The target is a YlxR domain-containing protein, or possibly one domain of it. Its binding site spans strands and loops rich in lysine and arginine, and the binder is a helical miniprotein of 92 residues.

Target sequence: MKKKKKVPERKCVITNEMKPKKDLIRIVRNKEGEVFVDETGKKNGRGAYLSKDKSVIEQARKTGILNKTLNAEISPTIYDELEALVEGD

Starting binder: HESMEEILQELYDFLEYYYRQIRRRNRRIARRLRRLLRILRHILRSGGRDAAAIYELIDALQALMPSEAVDEVFEKIDRFLDKLDDAIEEEY

This is the structural model for those sequences.
Amino acid sequence: MKKKKKVPERKCVITNEMKPKKDLIRIVRNKEGEVFVDETGKKNGRGAYLSKDKSVIEQARKTGILNKTLNAEISPTIYDELEALVEGD
Amino acid sequence: HESMEEILQELYDFLEYYYRQIRRRNRRIARRLRRLLRILRHILRSGGRDAAAIYELIDALQALMPSEAVDEVFEKIDRFLDKLDDAIEEEY
């Protein structure tokens, strides 16, 4: 009987649900104040997580939750990148 | 090379220090820190092997990270979260 391995989890800032990190997209603000979509999880900085879900990304755009969470202005291109990742581009 | 227990102890020491810095300035954060410290003490008594309590800790750490804390604190907490992730993948 094989034992189920535990995996790292984070909370999505929109849904407030804990999910495996692989099911989330990380957005990071580095110490210079630059904001990136962090597909590897390796970028240093302050991170926030969103579910890989188009409606979640649209709610983040509308509410500005990332601006508050990351204490930064979020370029519209960040949201376009996030939507592209969910659509499988 | 850090064990889960070593990571948790370092996190405890950091959060205790931060609590002392802010407890008179922000009661909401102070209350959340006291809860975090209690969770950490509980996990440390179990040798760091209670996965459900570790996920509870991660959730509580993420809740602390809203815009109310200074950037340096967030960066350190994110580094601790990364260390916790590595420890989870390695032994759990």

All structures and binding changes here come from computation, not observation. Mutations are always in the binder, and each candidate is compared with the working design, the best so far.

## Position 89

Problem: E89, in helix 4, rests against target P8. Suppose E89->H is introduced. What happens to binding?

Solution: It probably weakens. No reliable pose emerges, so the cause is unclear.

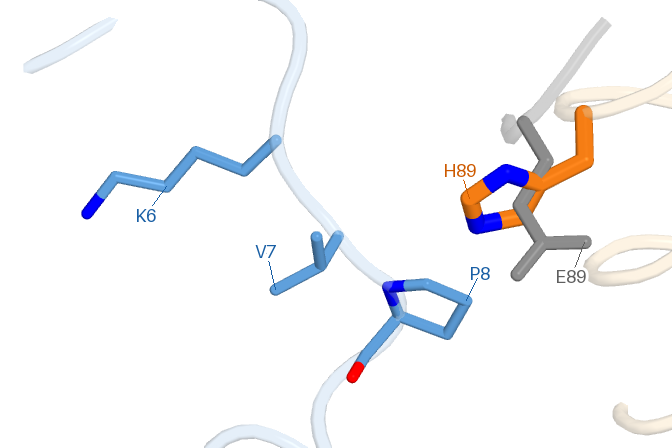
E89->H near target K6, V7 and P8, with the old side chain gray, the new one orange and target residues blue. These views use one predicted model apiece and draw its polar contacts as dashes; the description keeps to bonds found in a majority of the models.

## Positions 62 and 69

Problem: Q62, in helix 3, lies against target R10 and K11 and hydrogen-bonds to K11's backbone; loop residue A69 has no steady contact. Does Q62->I + A69->P gain or lose affinity?

Solution: It gains predicted affinity and becomes the working design. The pose shifts: I62 meets target R10 and M18, P69 grazes R46, and binder D59 loses its salt bridge to K11. Isoleucine plausibly suits methionine and arginine's hydrocarbon stem, though proline may also help by stiffening the loop.

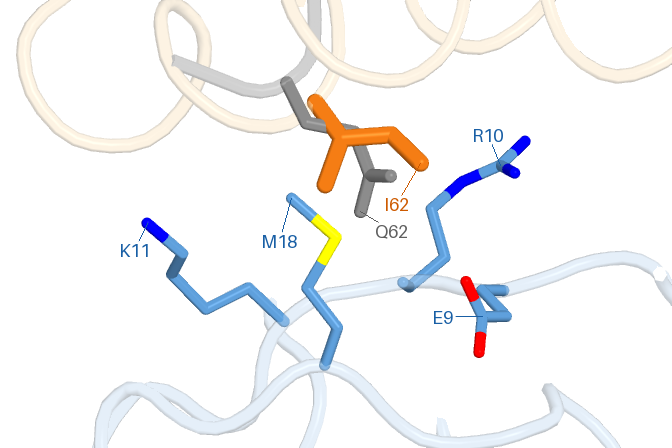
Q62->I near target R10, K11 and M18, with the old binder laid onto the new pose.

## Position 81

Problem: L81, in helix 4, leans on target R10. Can L81->G be regarded as beneficial?

Solution: No, it is predicted to be detrimental. Glycine hardly reaches R10, and probably sacrifices both packing and helix stability.

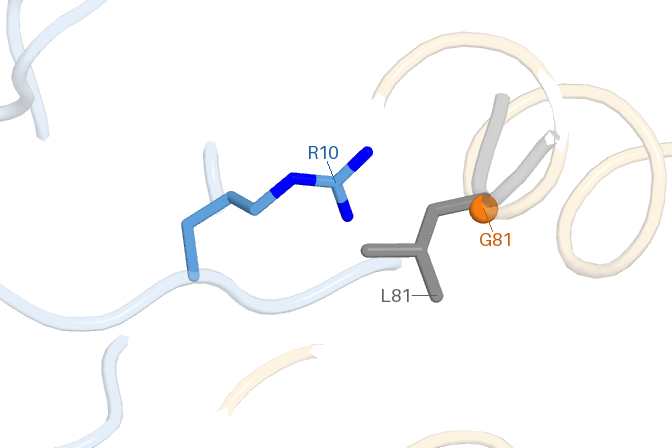
L81->G beside target R10.

## Position 85

Problem: D85, in helix 4, touches target P8 and forms a salt bridge with R10. What would D85->T do?

Solution: Binding would probably weaken greatly. The pose is uncertain, but losing the charge that pairs with R10 is a likely cause.

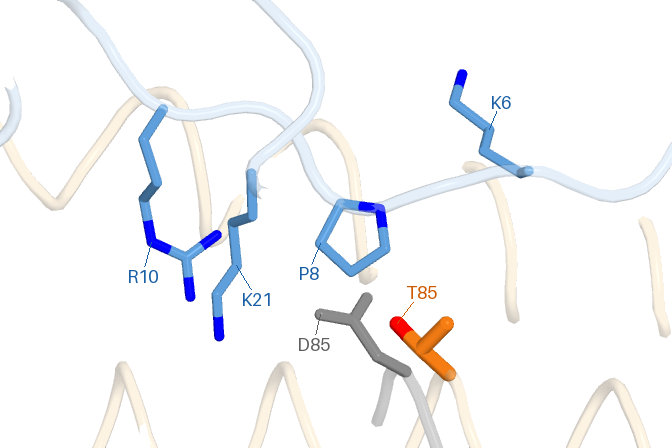
D85->T near target P8, R10 and K21.

## Positions 62 and 71

Problem: I62 contacts target R10 and M18, while D71, in helix 4, forms salt bridges with R29 and R46. Does I62->V + D71->E gain or lose affinity?

Solution: It loses much predicted affinity. Both mutations keep the chemistry but alter side-chain length, which may spoil the fit. No dependable pose emerges, and neither can be singled out.

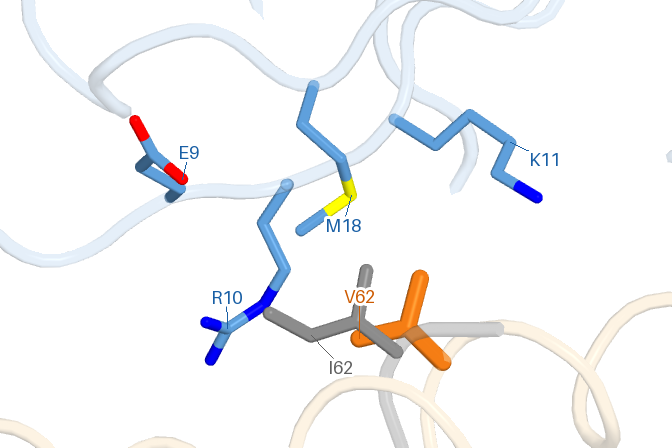
I62->V near target R10 and M18.

## Position 71

Problem: D71 pairs with target R29 and R46. Is D71->A beneficial?

Solution: No, it is predicted to be highly detrimental. Alanine still touches R46, but both salt bridges vanish, suggesting that the charge matters.

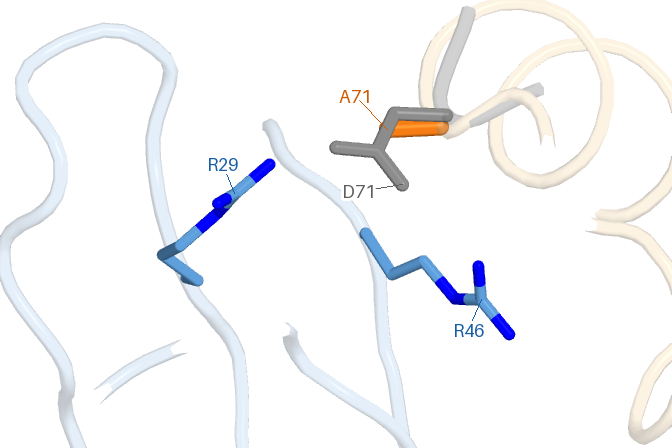
D71->A beside target R29 and R46.

## Positions 71 and 92

Problem: D71 bridges the same two arginines, and the terminal Y92 rests on target K5. Suppose D71->S + Y92->L is introduced. What happens?

Solution: Binding probably weakens. Serine touches R46 without either salt bridge, and leucine finds no steady partner. The missing charge again seems relevant, though the contacts do not explain why this pair suffers less than alanine alone.

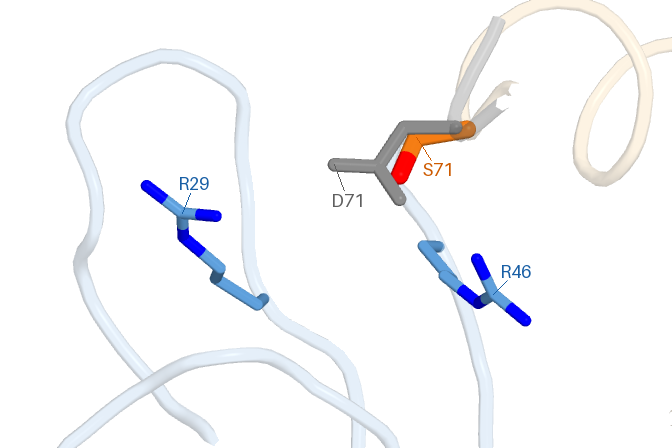
D71->S beside target R29 and R46.

## Position 62

Problem: I62 sits against target R10 and M18. Does I62->N gain or lose affinity?

Solution: Predicted affinity falls sharply. Asparagine keeps the M18 contact and hydrogen-bonds to K11's backbone, as glutamine did, but leaves R10. Well-fitted nonpolar packing appears to be worth more than that bond.

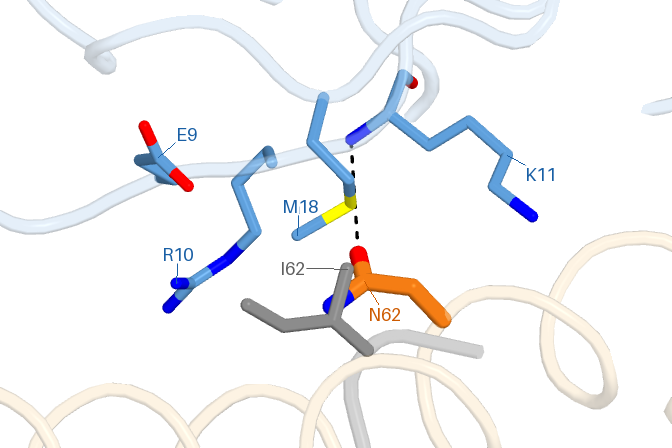
I62->N near target R10, K11 and M18.

## Positions 62 and 81

Problem: I62 and L81 both contact target R10, and I62 also meets M18. Can I62->Y + L81->Y be considered beneficial?

Solution: No, a large loss is predicted, and no trustworthy pose is found. Two bulky rings may crowd R10, though either could be responsible.

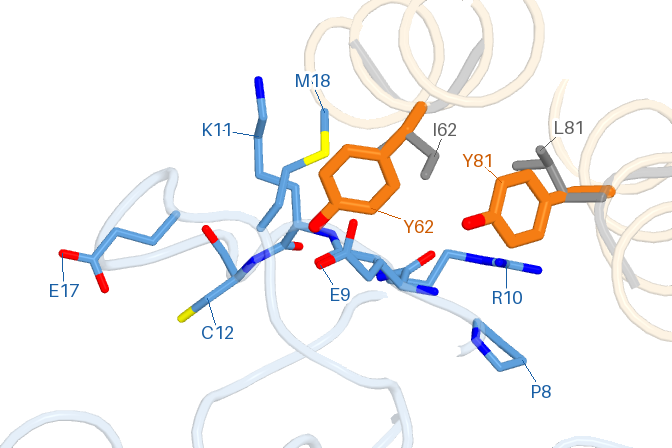
I62->Y + L81->Y near target R10 and M18, with the variant laid onto the earlier design's pose.

## Positions 62 and 74

Problem: I62 touches target R10 and M18; F74, in helix 4, covers R46 and G47. What would I62->V + F74->L do?

Solution: Binding would likely weaken greatly. Valine keeps both partners, while leucine retains only R46. Smaller side chains may fill the interface less well, but valine is never tested alone, so its share is unknown.

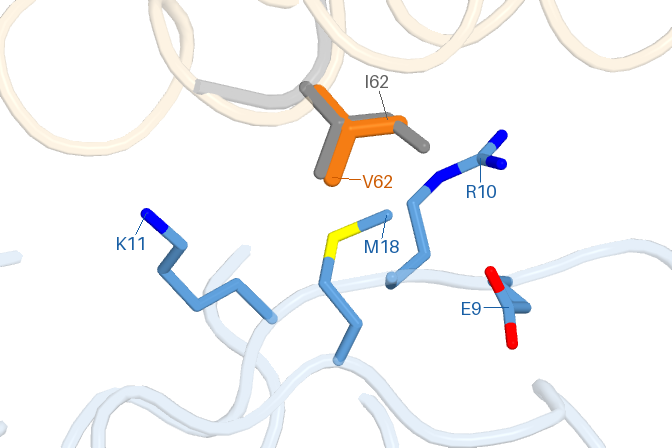
I62->V near target R10 and M18.

## Position 70

Problem: Loop residue V70 only brushes target R46. Does V70->W gain or lose affinity?

Solution: It loses predicted affinity. Tryptophan also just brushes R46, so the contacts offer no explanation.

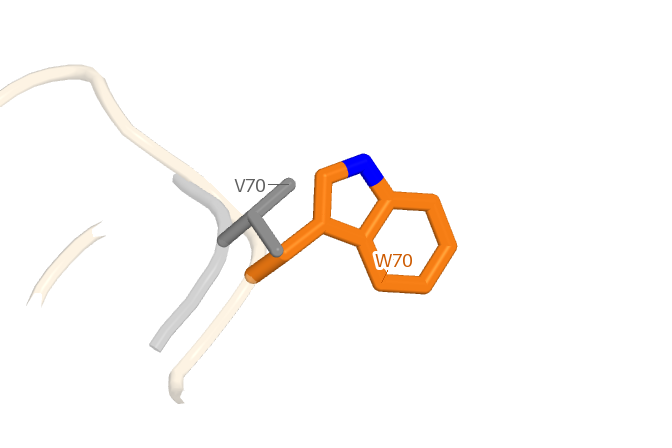
V70->W, with no target residue close enough to draw.

## Position 68

Problem: Loop residue E68 hydrogen-bonds through its backbone to target R46. Is E68->I beneficial?

Solution: Yes, it is predicted to help, and it joins the working design. The backbone bond survives; elsewhere, binder E89 gains contact with P8 and F74 loses G47. These changes do not clearly explain the gain, which may come from the loop's shape.

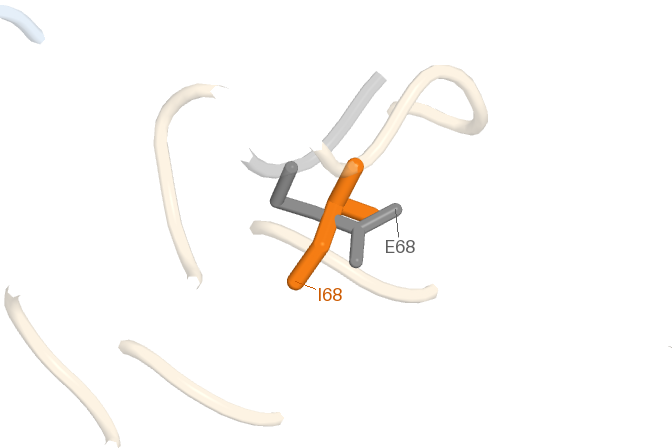
E68->I, with no target residue near enough to show.

## Positions 85 and 89

Problem: D85 pairs with target R10, and both D85 and E89 touch P8. Suppose D85->Y + E89->N is introduced. What happens?

Solution: Binding probably weakens. Tyrosine lies along target K6, V7 and P8 and hydrogen-bonds to E9's backbone; asparagine touches K5 and bonds to K6's backbone. These additions apparently cannot offset losing the R10 salt bridge and binder I62's contact with R10.

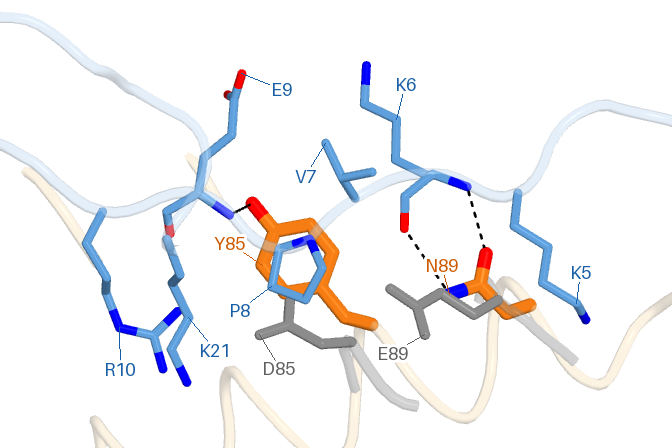
D85->Y + E89->N near target K5 through R10.

## Positions 75 and 85

Problem: E75, in helix 4, rests on target G45, while D85 engages P8 and R10. Does E75->R + D85->N gain or lose affinity?

Solution: It loses much predicted affinity, with no reliable pose. Removing two acids and adding an arginine probably suits this positively charged site poorly.

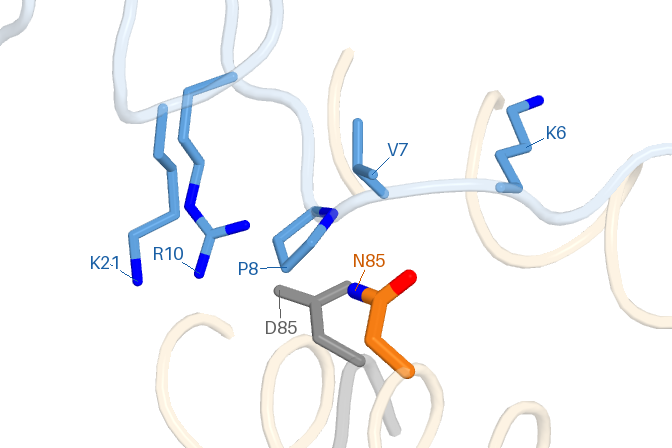
D85->N near target P8, R10 and K21.

## Positions 63 and 89

Problem: A63, in helix 3, has no steady contact, and E89 touches target P8. Can A63->D + E89->N be regarded as beneficial?

Solution: Yes, predicted binding improves, and the pair enters the working design. D63 forms a salt bridge with target K11, while N89 only skims K5, K6 and P8. The new charge pair is the likelier cause, though neither mutation is tested alone.

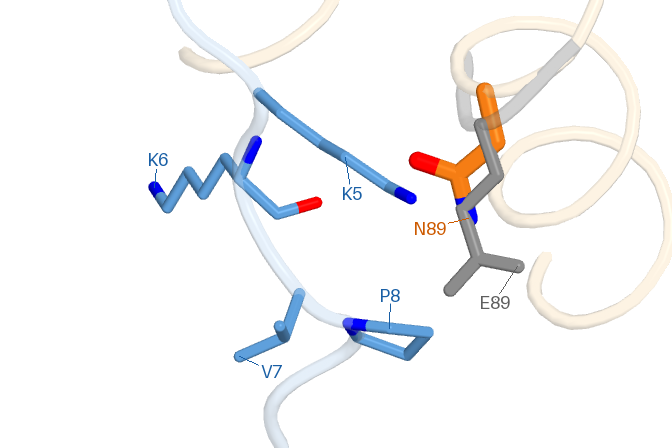
E89->N near target K5, K6 and P8.

## Positions 85 and 86

Problem: D85 engages target P8 and R10; its helix neighbour D86 has no steady partner. What would D85->Y + D86->E do?

Solution: Binding would probably weaken. E86 stays unengaged, and tyrosine again spreads along target K6 to E9. As before, the R10 salt bridge and I62's contact with R10 disappear, pointing to tyrosine as the likely cause.

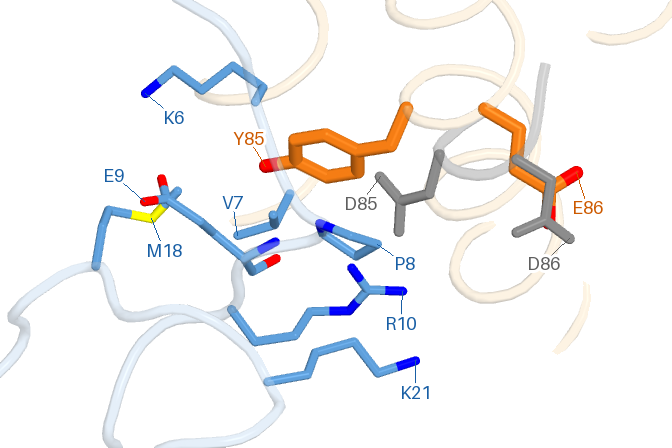
D85->Y + D86->E near target K6 through R10.

## Positions 70 and 92

Problem: V70 grazes target R46, and Y92 now lacks a steady contact. Does V70->D + Y92->L gain or lose affinity?

Solution: Predicted affinity drops steeply. D70 merely grazes R46, forming no salt bridge, and L92 remains unengaged. The contacts leave the loss unexplained.

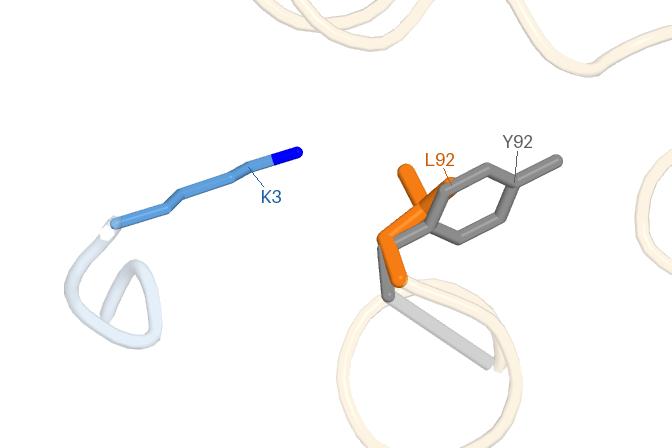
Y92->L near target K3.

## What the target wants

The best design carries Q62->I + A63->D + E68->I + A69->P + E89->N. It is predicted to bind far better than the starting binder, with a confidently modelled interface.

Final binder: HESMEEILQELYDFLEYYYRQIRRRNRRIARRLRRLLRILRHILRSGGRDAAAIYELIDALIDLMPSIPVDEVFEKIDRFLDKLDDAINEEY

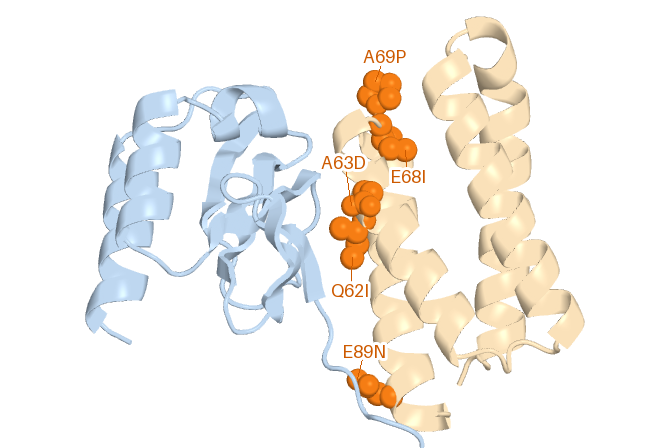
The final complex, with the target pale blue, the binder pale orange and side chains that differ from the start as orange spheres.

The predictions favor acids placed to pair with the target's basic residues: binder D71 with R29 and R46, D85 with R10, and probably D63 with K11. Binder D78 and D82, never mutated, add salt bridges to R26 and to R10 and K21, respectively.

They also favor closely fitted nonpolar side chains: binder I62 against R10 and M18, L81 against R10, and probably F74 against R46. In the loop, I68, P69 and V70 are the preferred combination, for reasons the contacts do not reveal.

The predictions argue against neutralizing binder positions 71 or 85, making 62 polar, stripping the side chain from 81, or placing tyrosines at both 62 and 81. Extra contacts or an extra negative charge do not guarantee better predicted binding; placement appears to decide.